The target is holo-[acyl-carrier-protein] synthase from Bacteroidota.

Target sequence: MILGIGTDLVETARLARRLDDRQFLETVFTSAEIKYCLSKGHPEQHLAARFAAKEAYMKALGTGWSKHADFKEIEVQNSPEGGPLIVLSGATKRYFDKSELKDIFVSLSHTSQHAVAYIIITK

Starting nanobody, numbered sequentially along the chain: EVQLVESGGGVVQPGGSLRLSCAASGFTFSLYIMYWYRQAAGIERELIAAIGFLGSAQYVDSVKGRFTISRDNSENTMYLQMNSLRAEDTGLYYCARPSKFGLAGYPPEAMASWGQGTLVTVSS

Computed backbone of the complex, before any changes:
């Protein structure tokens, strides 16, 4: 059963202006995400997609503003097949598990100017 | 010392507009998701709007299309533009900061800091 669906669209330029802001990057992204994205030719596109995924996750948790979600605890990883997947940690994972939620599905896309993420959470 | 100071409240007729401000000090404002709550008489504080690091906004259904949240990180200030005000918008309006960076969508008890509130009265 679908708990919720979330989507988010992020201008890549907004991440581009923050590429040198290490404190911002470390607040929002895991070290693995930072290392991966900064290795790419257009890091702002990949960072924007991951930011959008974290925002979309929070939207997919449903109508309440009372759901626990910490940006750094919502990690976007690549599966062995290369597609994105969400790995939760910390208090965010504990909340997800306590809420008896099952799966998180993610899809990402970007252009030079925008990144979009779709999240579906099942229960 | 973390301080949040709301201003801009007042008395206005139905259909009117007000702009609230929340001046923040004592923390790195730009790293926090910031929130507006309101409290009507005899009711618990309710979340009404949130604004993220990059300026994305979220609203409860009852204020969508009428209220606009914004922030100016260079002035450490968050704003709430309230248009088409209704009698049910009457209440004490608070800004709030969560307990840590990156925390979103949490109940009022997870907010680490609150302002003292600014009163909005919508009456004919």

Every structure here is computed rather than measured, and every effect on binding reflects how a prediction model judges the interface.

## Mutant 1: L54N

Problem: L54N replaces a CDR2 leucine with a polar residue of similar size. How does it compare with the starting design, the first incumbent?

Solution: It ranks worse. Binder L54 rests against target R14, F24 and F51 and hydrogen-bonds to R14 through its backbone. The mutant cannot be placed reliably, but an amide probably suits those aromatic rings less well than leucine does.

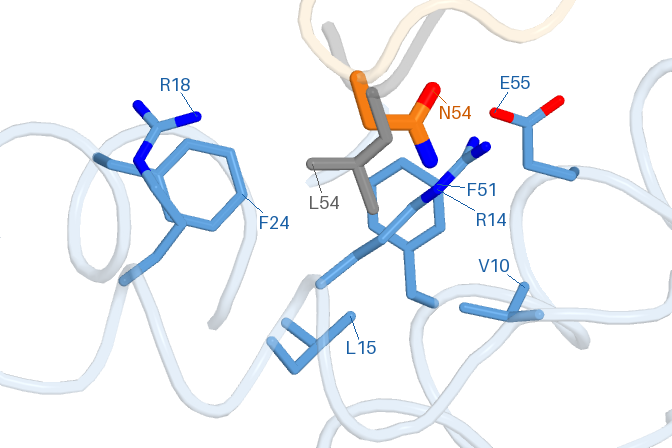
L54N is overlaid on the earlier pose near target R14, F24 and F51, with the old side chain gray, the new one orange and target residues blue. Dashes in these pictures mark polar contacts in a single prediction; some don't hold up in repeat predictions, and the text doesn't count them.

## Mutant 2: S56H, K100P, A104Y

Problem: What happens when S56H in CDR2 joins K100P and A104Y in CDR3?

Solution: The calculation disfavors the combination. In the incumbent, S56 hydrogen-bonds to target E55, K100 forms salt bridges with target D70 and E73, and A104 touches target M58 while pairing backbones with A69. Proline removes a charge and the other edits add bulk. No dependable pose emerges, and any of them could be responsible.

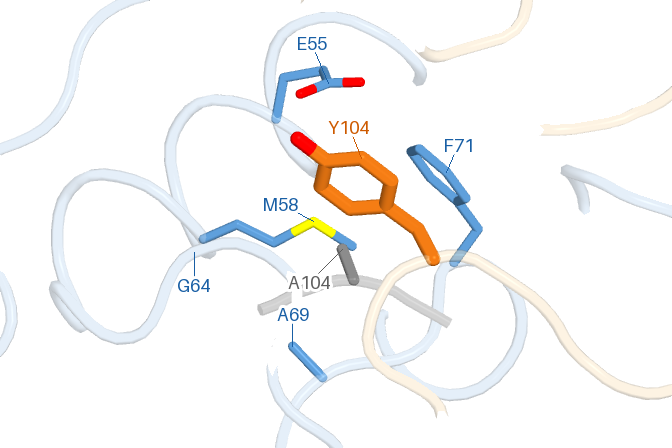
A104Y is shown with target M58, A69 and F71.

## Mutant 3: G102S

Problem: G102S gives a CDR3 glycine a small side chain. Does that matter?

Solution: The edit is predicted to impair binding. Binder G102 shares a backbone hydrogen bond with target F71, and glycine's flexibility may ease that close approach. Where serine would sit is uncertain.

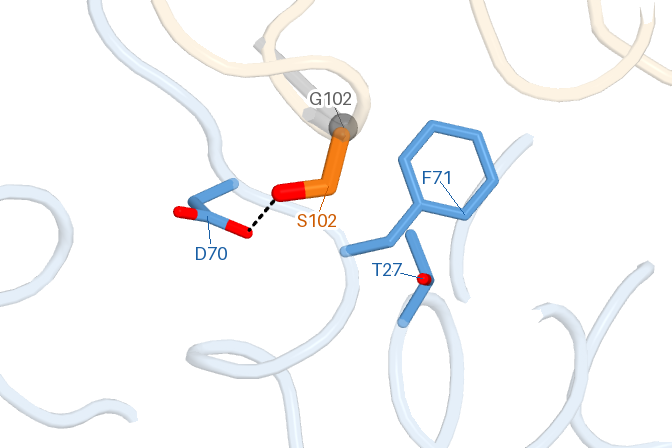
G102S appears beside target T27, D70 and F71.

## Mutant 4: L54R, L103F

Problem: L54R adds a charge to CDR2, and L103F adds a ring to CDR3. How does the pair fare?

Solution: It is computed to be unfavorable. The mutant has no trustworthy pose, but arginine plausibly fits poorly where binder L54 meets target F24 and F51. Binder L103 only grazes target A69, though its replacement may also contribute.

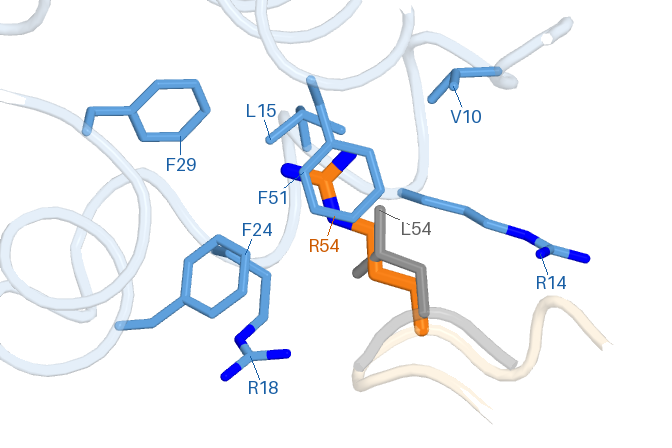
L54R is laid onto the earlier pose among target R14, R18, F24 and F51.

## Mutant 5: G105D

Problem: What follows when G105D puts an acid into CDR3?

Solution: Affinity is expected to fall. The backbone of binder G105 hydrogen-bonds to that of target K67, while the mutant's placement is unresolved. Aspartate's charge or size may disturb this stretch of loop.

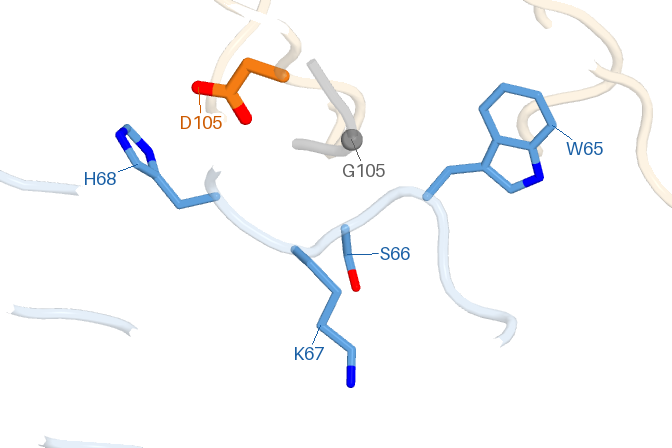
G105D is superimposed on the earlier pose beside target W65, S66, K67 and H68.

## Mutant 6: F53L, Y106G

Problem: F53L in CDR2 and Y106G in CDR3 each remove an aromatic ring. What is the effect?

Solution: The pair is predicted to improve binding, and this mutant becomes the incumbent. Binder F53 lies against target F24, V28, F51 and F71, whereas L53 keeps only F71 in this model. The backbone hydrogen bonds from binder position 106 to target W65 and from binder G102 to target F71 also disappear. These losses do not explain the gain, and neither edit can be credited alone.

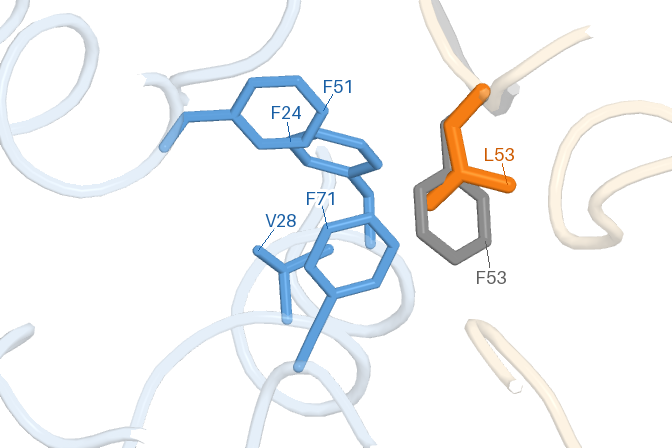
F53L is shown among target F24, V28, F51 and F71.

## Mutant 7: L53V

Problem: L53V shortens the same CDR2 side chain further. Which way does the ranking move?

Solution: The mutant ranks worse, so leucine stays. Binder L53 leans on target F71. The shorter, beta-branched valine may fail to reach it, although there is no reliable pose to confirm this.

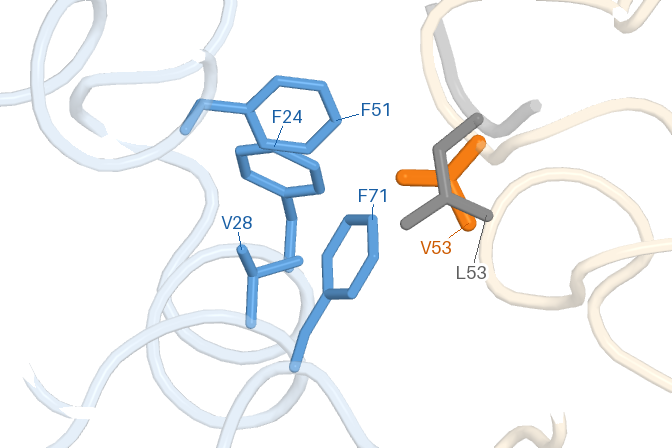
L53V appears with target F24, V28, F51 and F71.

## Mutant 8: L31I, K100E

Problem: L31I moves a branch point in CDR1, while K100E reverses a charge in CDR3. What results?

Solution: The calculation strongly disfavors the pair. Binder L31 nestles against target Q23 and F24, and binder K100 forms a salt bridge with target D70. Repulsion between glutamate and D70 is a plausible cause, but the new contacts are uncertain and isoleucine may share the blame.

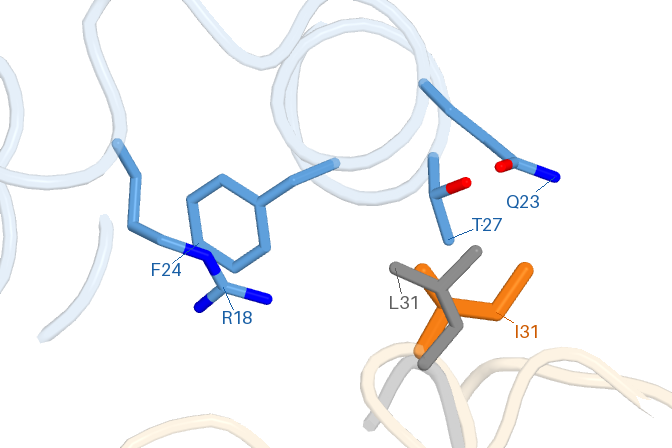
L31I is drawn beside target R18, Q23, F24 and T27.

## Mutant 9: G102W

Problem: How does CDR3 respond when G102W swaps the smallest residue for the largest?

Solution: The edit is expected to reduce affinity. In the incumbent, G102 only skims the target. Tryptophan presses against target T27, D70 and F71 and hydrogen-bonds to D70, but binder L54 loses its packing against target R14. Since serine also ranks worse here, the loop seems to prefer glycine even over added contacts.

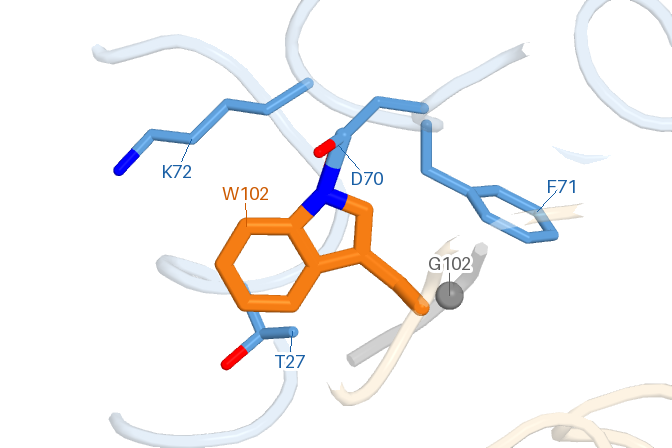
G102W is shown with target T27, D70, F71 and K72.

## Mutant 10: Q58E, G105S, P107N

Problem: Q58E in CDR2 comes with G105S and P107N in CDR3. How do they compare with the incumbent?

Solution: They rank far better, and all are carried forward. Like the glutamine, binder E58 lies against target W65, but it also reaches G64 and forms a salt bridge with K59. Binder S105 and N107 touch the target's loop around S66 only lightly, as their predecessors do. Elsewhere, binder I33 gains contact with target W65, and framework L47 with target G64 and S66. A closer fit along this loop may explain the gain, though no edit is isolated.

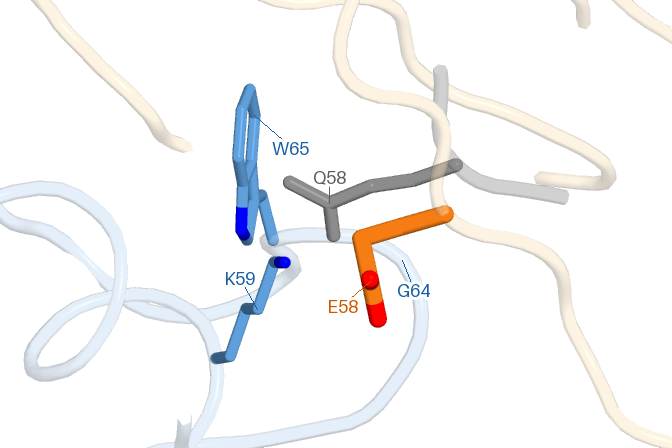
Q58E appears beside target K59, G64 and W65.

## Mutant 11: F101P

Problem: What does F101P, exchanging a CDR3 phenylalanine for proline, do?

Solution: It is computed to be favorable and joins the incumbent. Binder F101 sits against target T27, which proline hardly reaches, so the contacts do not account for the result. The loop may simply settle more easily without the bulky aromatic group.

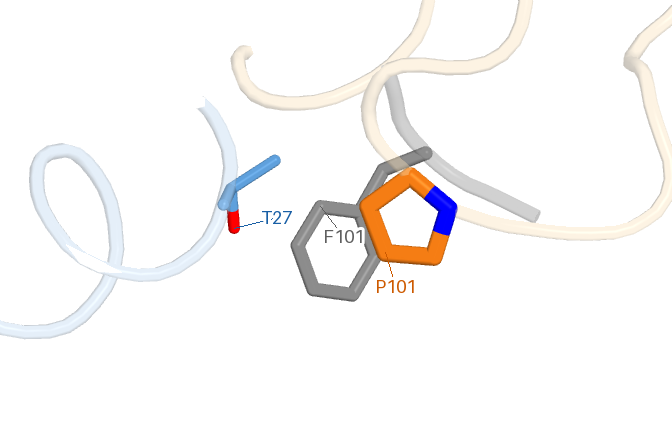
F101P is shown next to target T27.

## Mutant 12: Y35M, S56F

Problem: Y35M in CDR1 and S56F in CDR2 replace hydroxyl-bearing residues with nonpolar ones. How does the trade turn out?

Solution: It is predicted to impair binding. Binder Y35 hydrogen-bonds to the backbone of target W65, and binder S56 to target E55. Both bonds vanish: M35 has no lasting contact, and F56 lies against target K59, which binder E58 no longer packs against. Binder I33 also loses target M58. A new backbone bond between binder N107 and target W65 apparently cannot compensate.

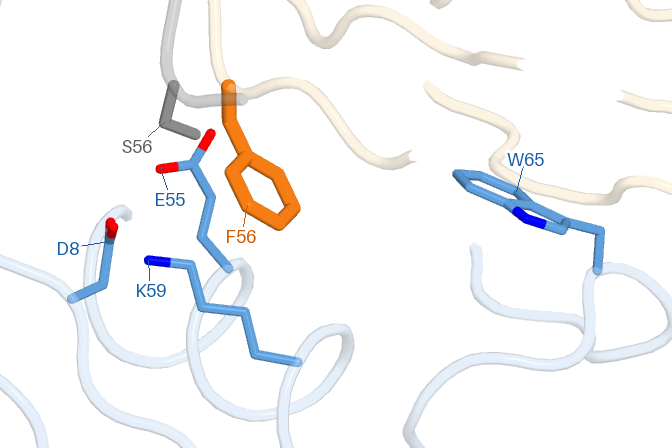
S56F is drawn with target D8, E55, K59 and W65.

## Mutant 13: L31N, A104F

Problem: L31N makes a CDR1 position polar, and A104F enlarges one in CDR3. What is the verdict?

Solution: The mutant ranks far worse. Binder N31 merely brushes target Q23 and F24, where leucine packs. Binder F104 keeps alanine's contacts and adds target W65, while binder S105 and N107 gain hydrogen bonds. However, binder Y35 loses its bond to W65, and binder I33 and E58 lose packing on target M58 and K59, respectively. Lost nonpolar contact at 31, crowding at 104, or both may be responsible.

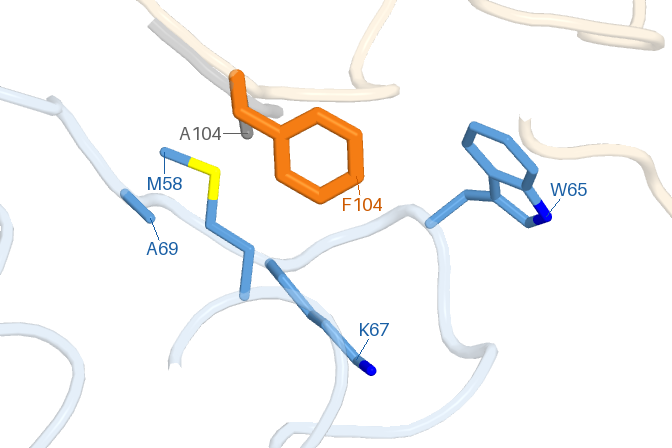
A104F appears among target M58, W65, K67 and A69.

## Mutant 14: P101T

Problem: P101T replaces the CDR3 proline with threonine. What changes?

Solution: The ranking is about the same, and the incumbent keeps proline. Both residues make only glancing contact with target T27, and threonine also grazes target D70. Proline's rigidity therefore seems unnecessary, and modest size may be what counts.

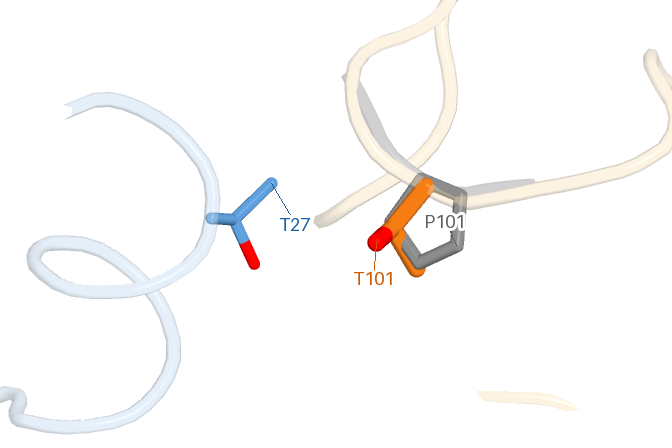
P101T is shown beside target T27.

## Mutant 15: E58Y

Problem: How does E58Y, trading a CDR2 acid for an aromatic residue, fare?

Solution: Predicted binding is essentially unchanged, so glutamate stays. Tyrosine gives up the salt bridge with target K59 and contact with W65, lying against target T63 and G64. Binder A104 gains target W65, while binder I33 loses target M58. The salt bridge appears replaceable, a reason not to credit it alone for mutant 10.

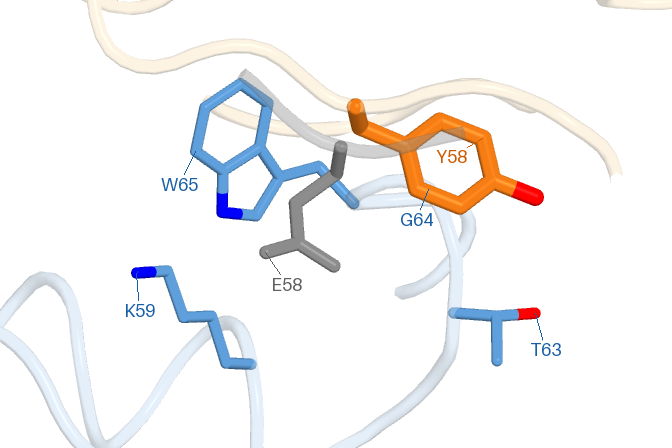
E58Y is drawn with target K59, T63, G64 and W65.

## Mutant 16: I51W, L54D, E58Q

Problem: I51W, L54D and E58Q all alter CDR2. What is their combined effect?

Solution: They are expected to reduce affinity sharply. Binder D54 forms a salt bridge with target K59, but leaves F24 and sits near the target acids D8 and E55, where repulsion is likely. Binder Q58 loses glutamate's salt bridge and packing, and W51 loses isoleucine's faint touch on target W65. The hydrogen bonds from binder Y35 and S56 disappear too. The edits are not separated, but the result fits a preference for a nonpolar residue at 54.

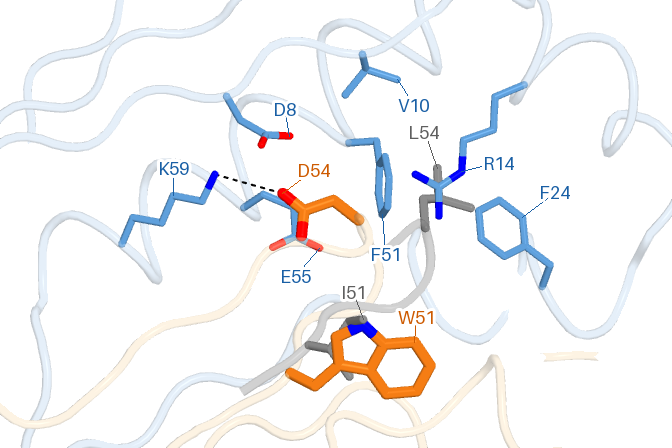
L54D and I51W are shown with target D8, R14, F24, F51, E55 and K59.

## Mutant 17: L31F, Y35L, S105G

Problem: L31F and Y35L change CDR1, while S105G restores a CDR3 glycine. Where does this mutant stand?

Solution: It is computed to be highly unfavorable. Binder F31 still meets target Q23 and F24, and position 105 remains in light contact. Binder L35 cannot make tyrosine's hydrogen bond to target W65. Binder I33 also loses packing on target M58 and F71, as does binder E58 on target K59. The missing hydroxyl is a reasonable suspect, as in mutant 12, though position 35 is never edited alone.

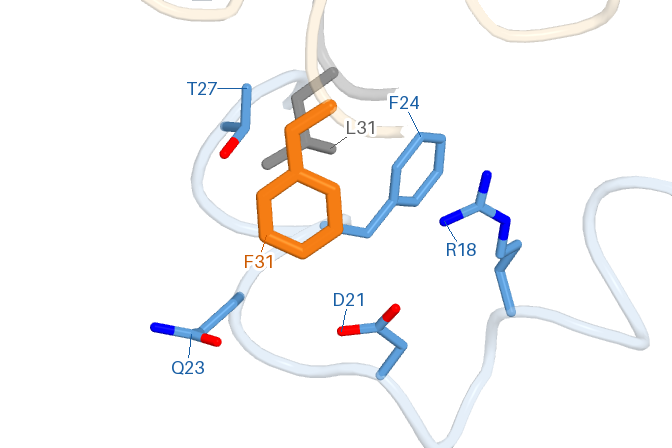
L31F appears beside target R18, Q23, F24 and T27.

## What the predictions favor

The best design is mutant 11, which carries F53L, Q58E, F101P, G105S, Y106G and P107N. It ranks far better than the start, and its interface is predicted with confidence.

Final sequence: EVQLVESGGGVVQPGGSLRLSCAASGFTFSLYIMYWYRQAAGIERELIAAIGLLGSAEYVDSVKGRFTISRDNSENTMYLQMNSLRAEDTGLYYCARPSKPGLASGNPEAMASWGQGTLVTVSS

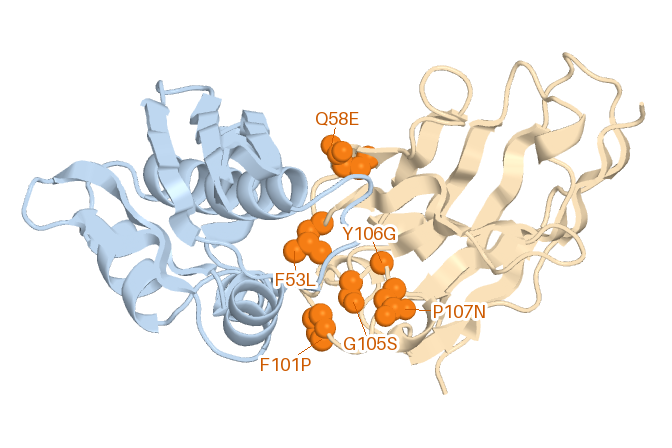
The final complex shows the target in pale blue and the binder in pale orange, with side chains that differ from the start as orange spheres.

The predictions favor leucines at binder positions 31, 53 and 54, which in the final model together cover the target's aromatic patch of F24, F51 and F71. Target W65 is another focus: binder I33, A50 and E58 pack around it, and binder Y35 hydrogen-bonds to its backbone. Among the polar contacts, binder S56 pairs with target E55 and binder K100 with target D70. Binder position 58 accepts either glutamate, which pairs with target K59, or tyrosine.

In CDR3, the favored design relies largely on compact residues and backbone hydrogen bonds. Binder G102 bonds to target F71, A104 to target A69, and G106 to target W65 and S66, while binder L103 rests on target H68 and D70. Proline and threonine serve about equally at 101.

The calculations argue against polar or charged residues at binder position 54, valine at 53, a side chain at 102 and aspartate at 105. With less certainty, because these edits come in groups, they also disfavor replacing L31, Y35 or K100 and adding bulk at 56 or 104.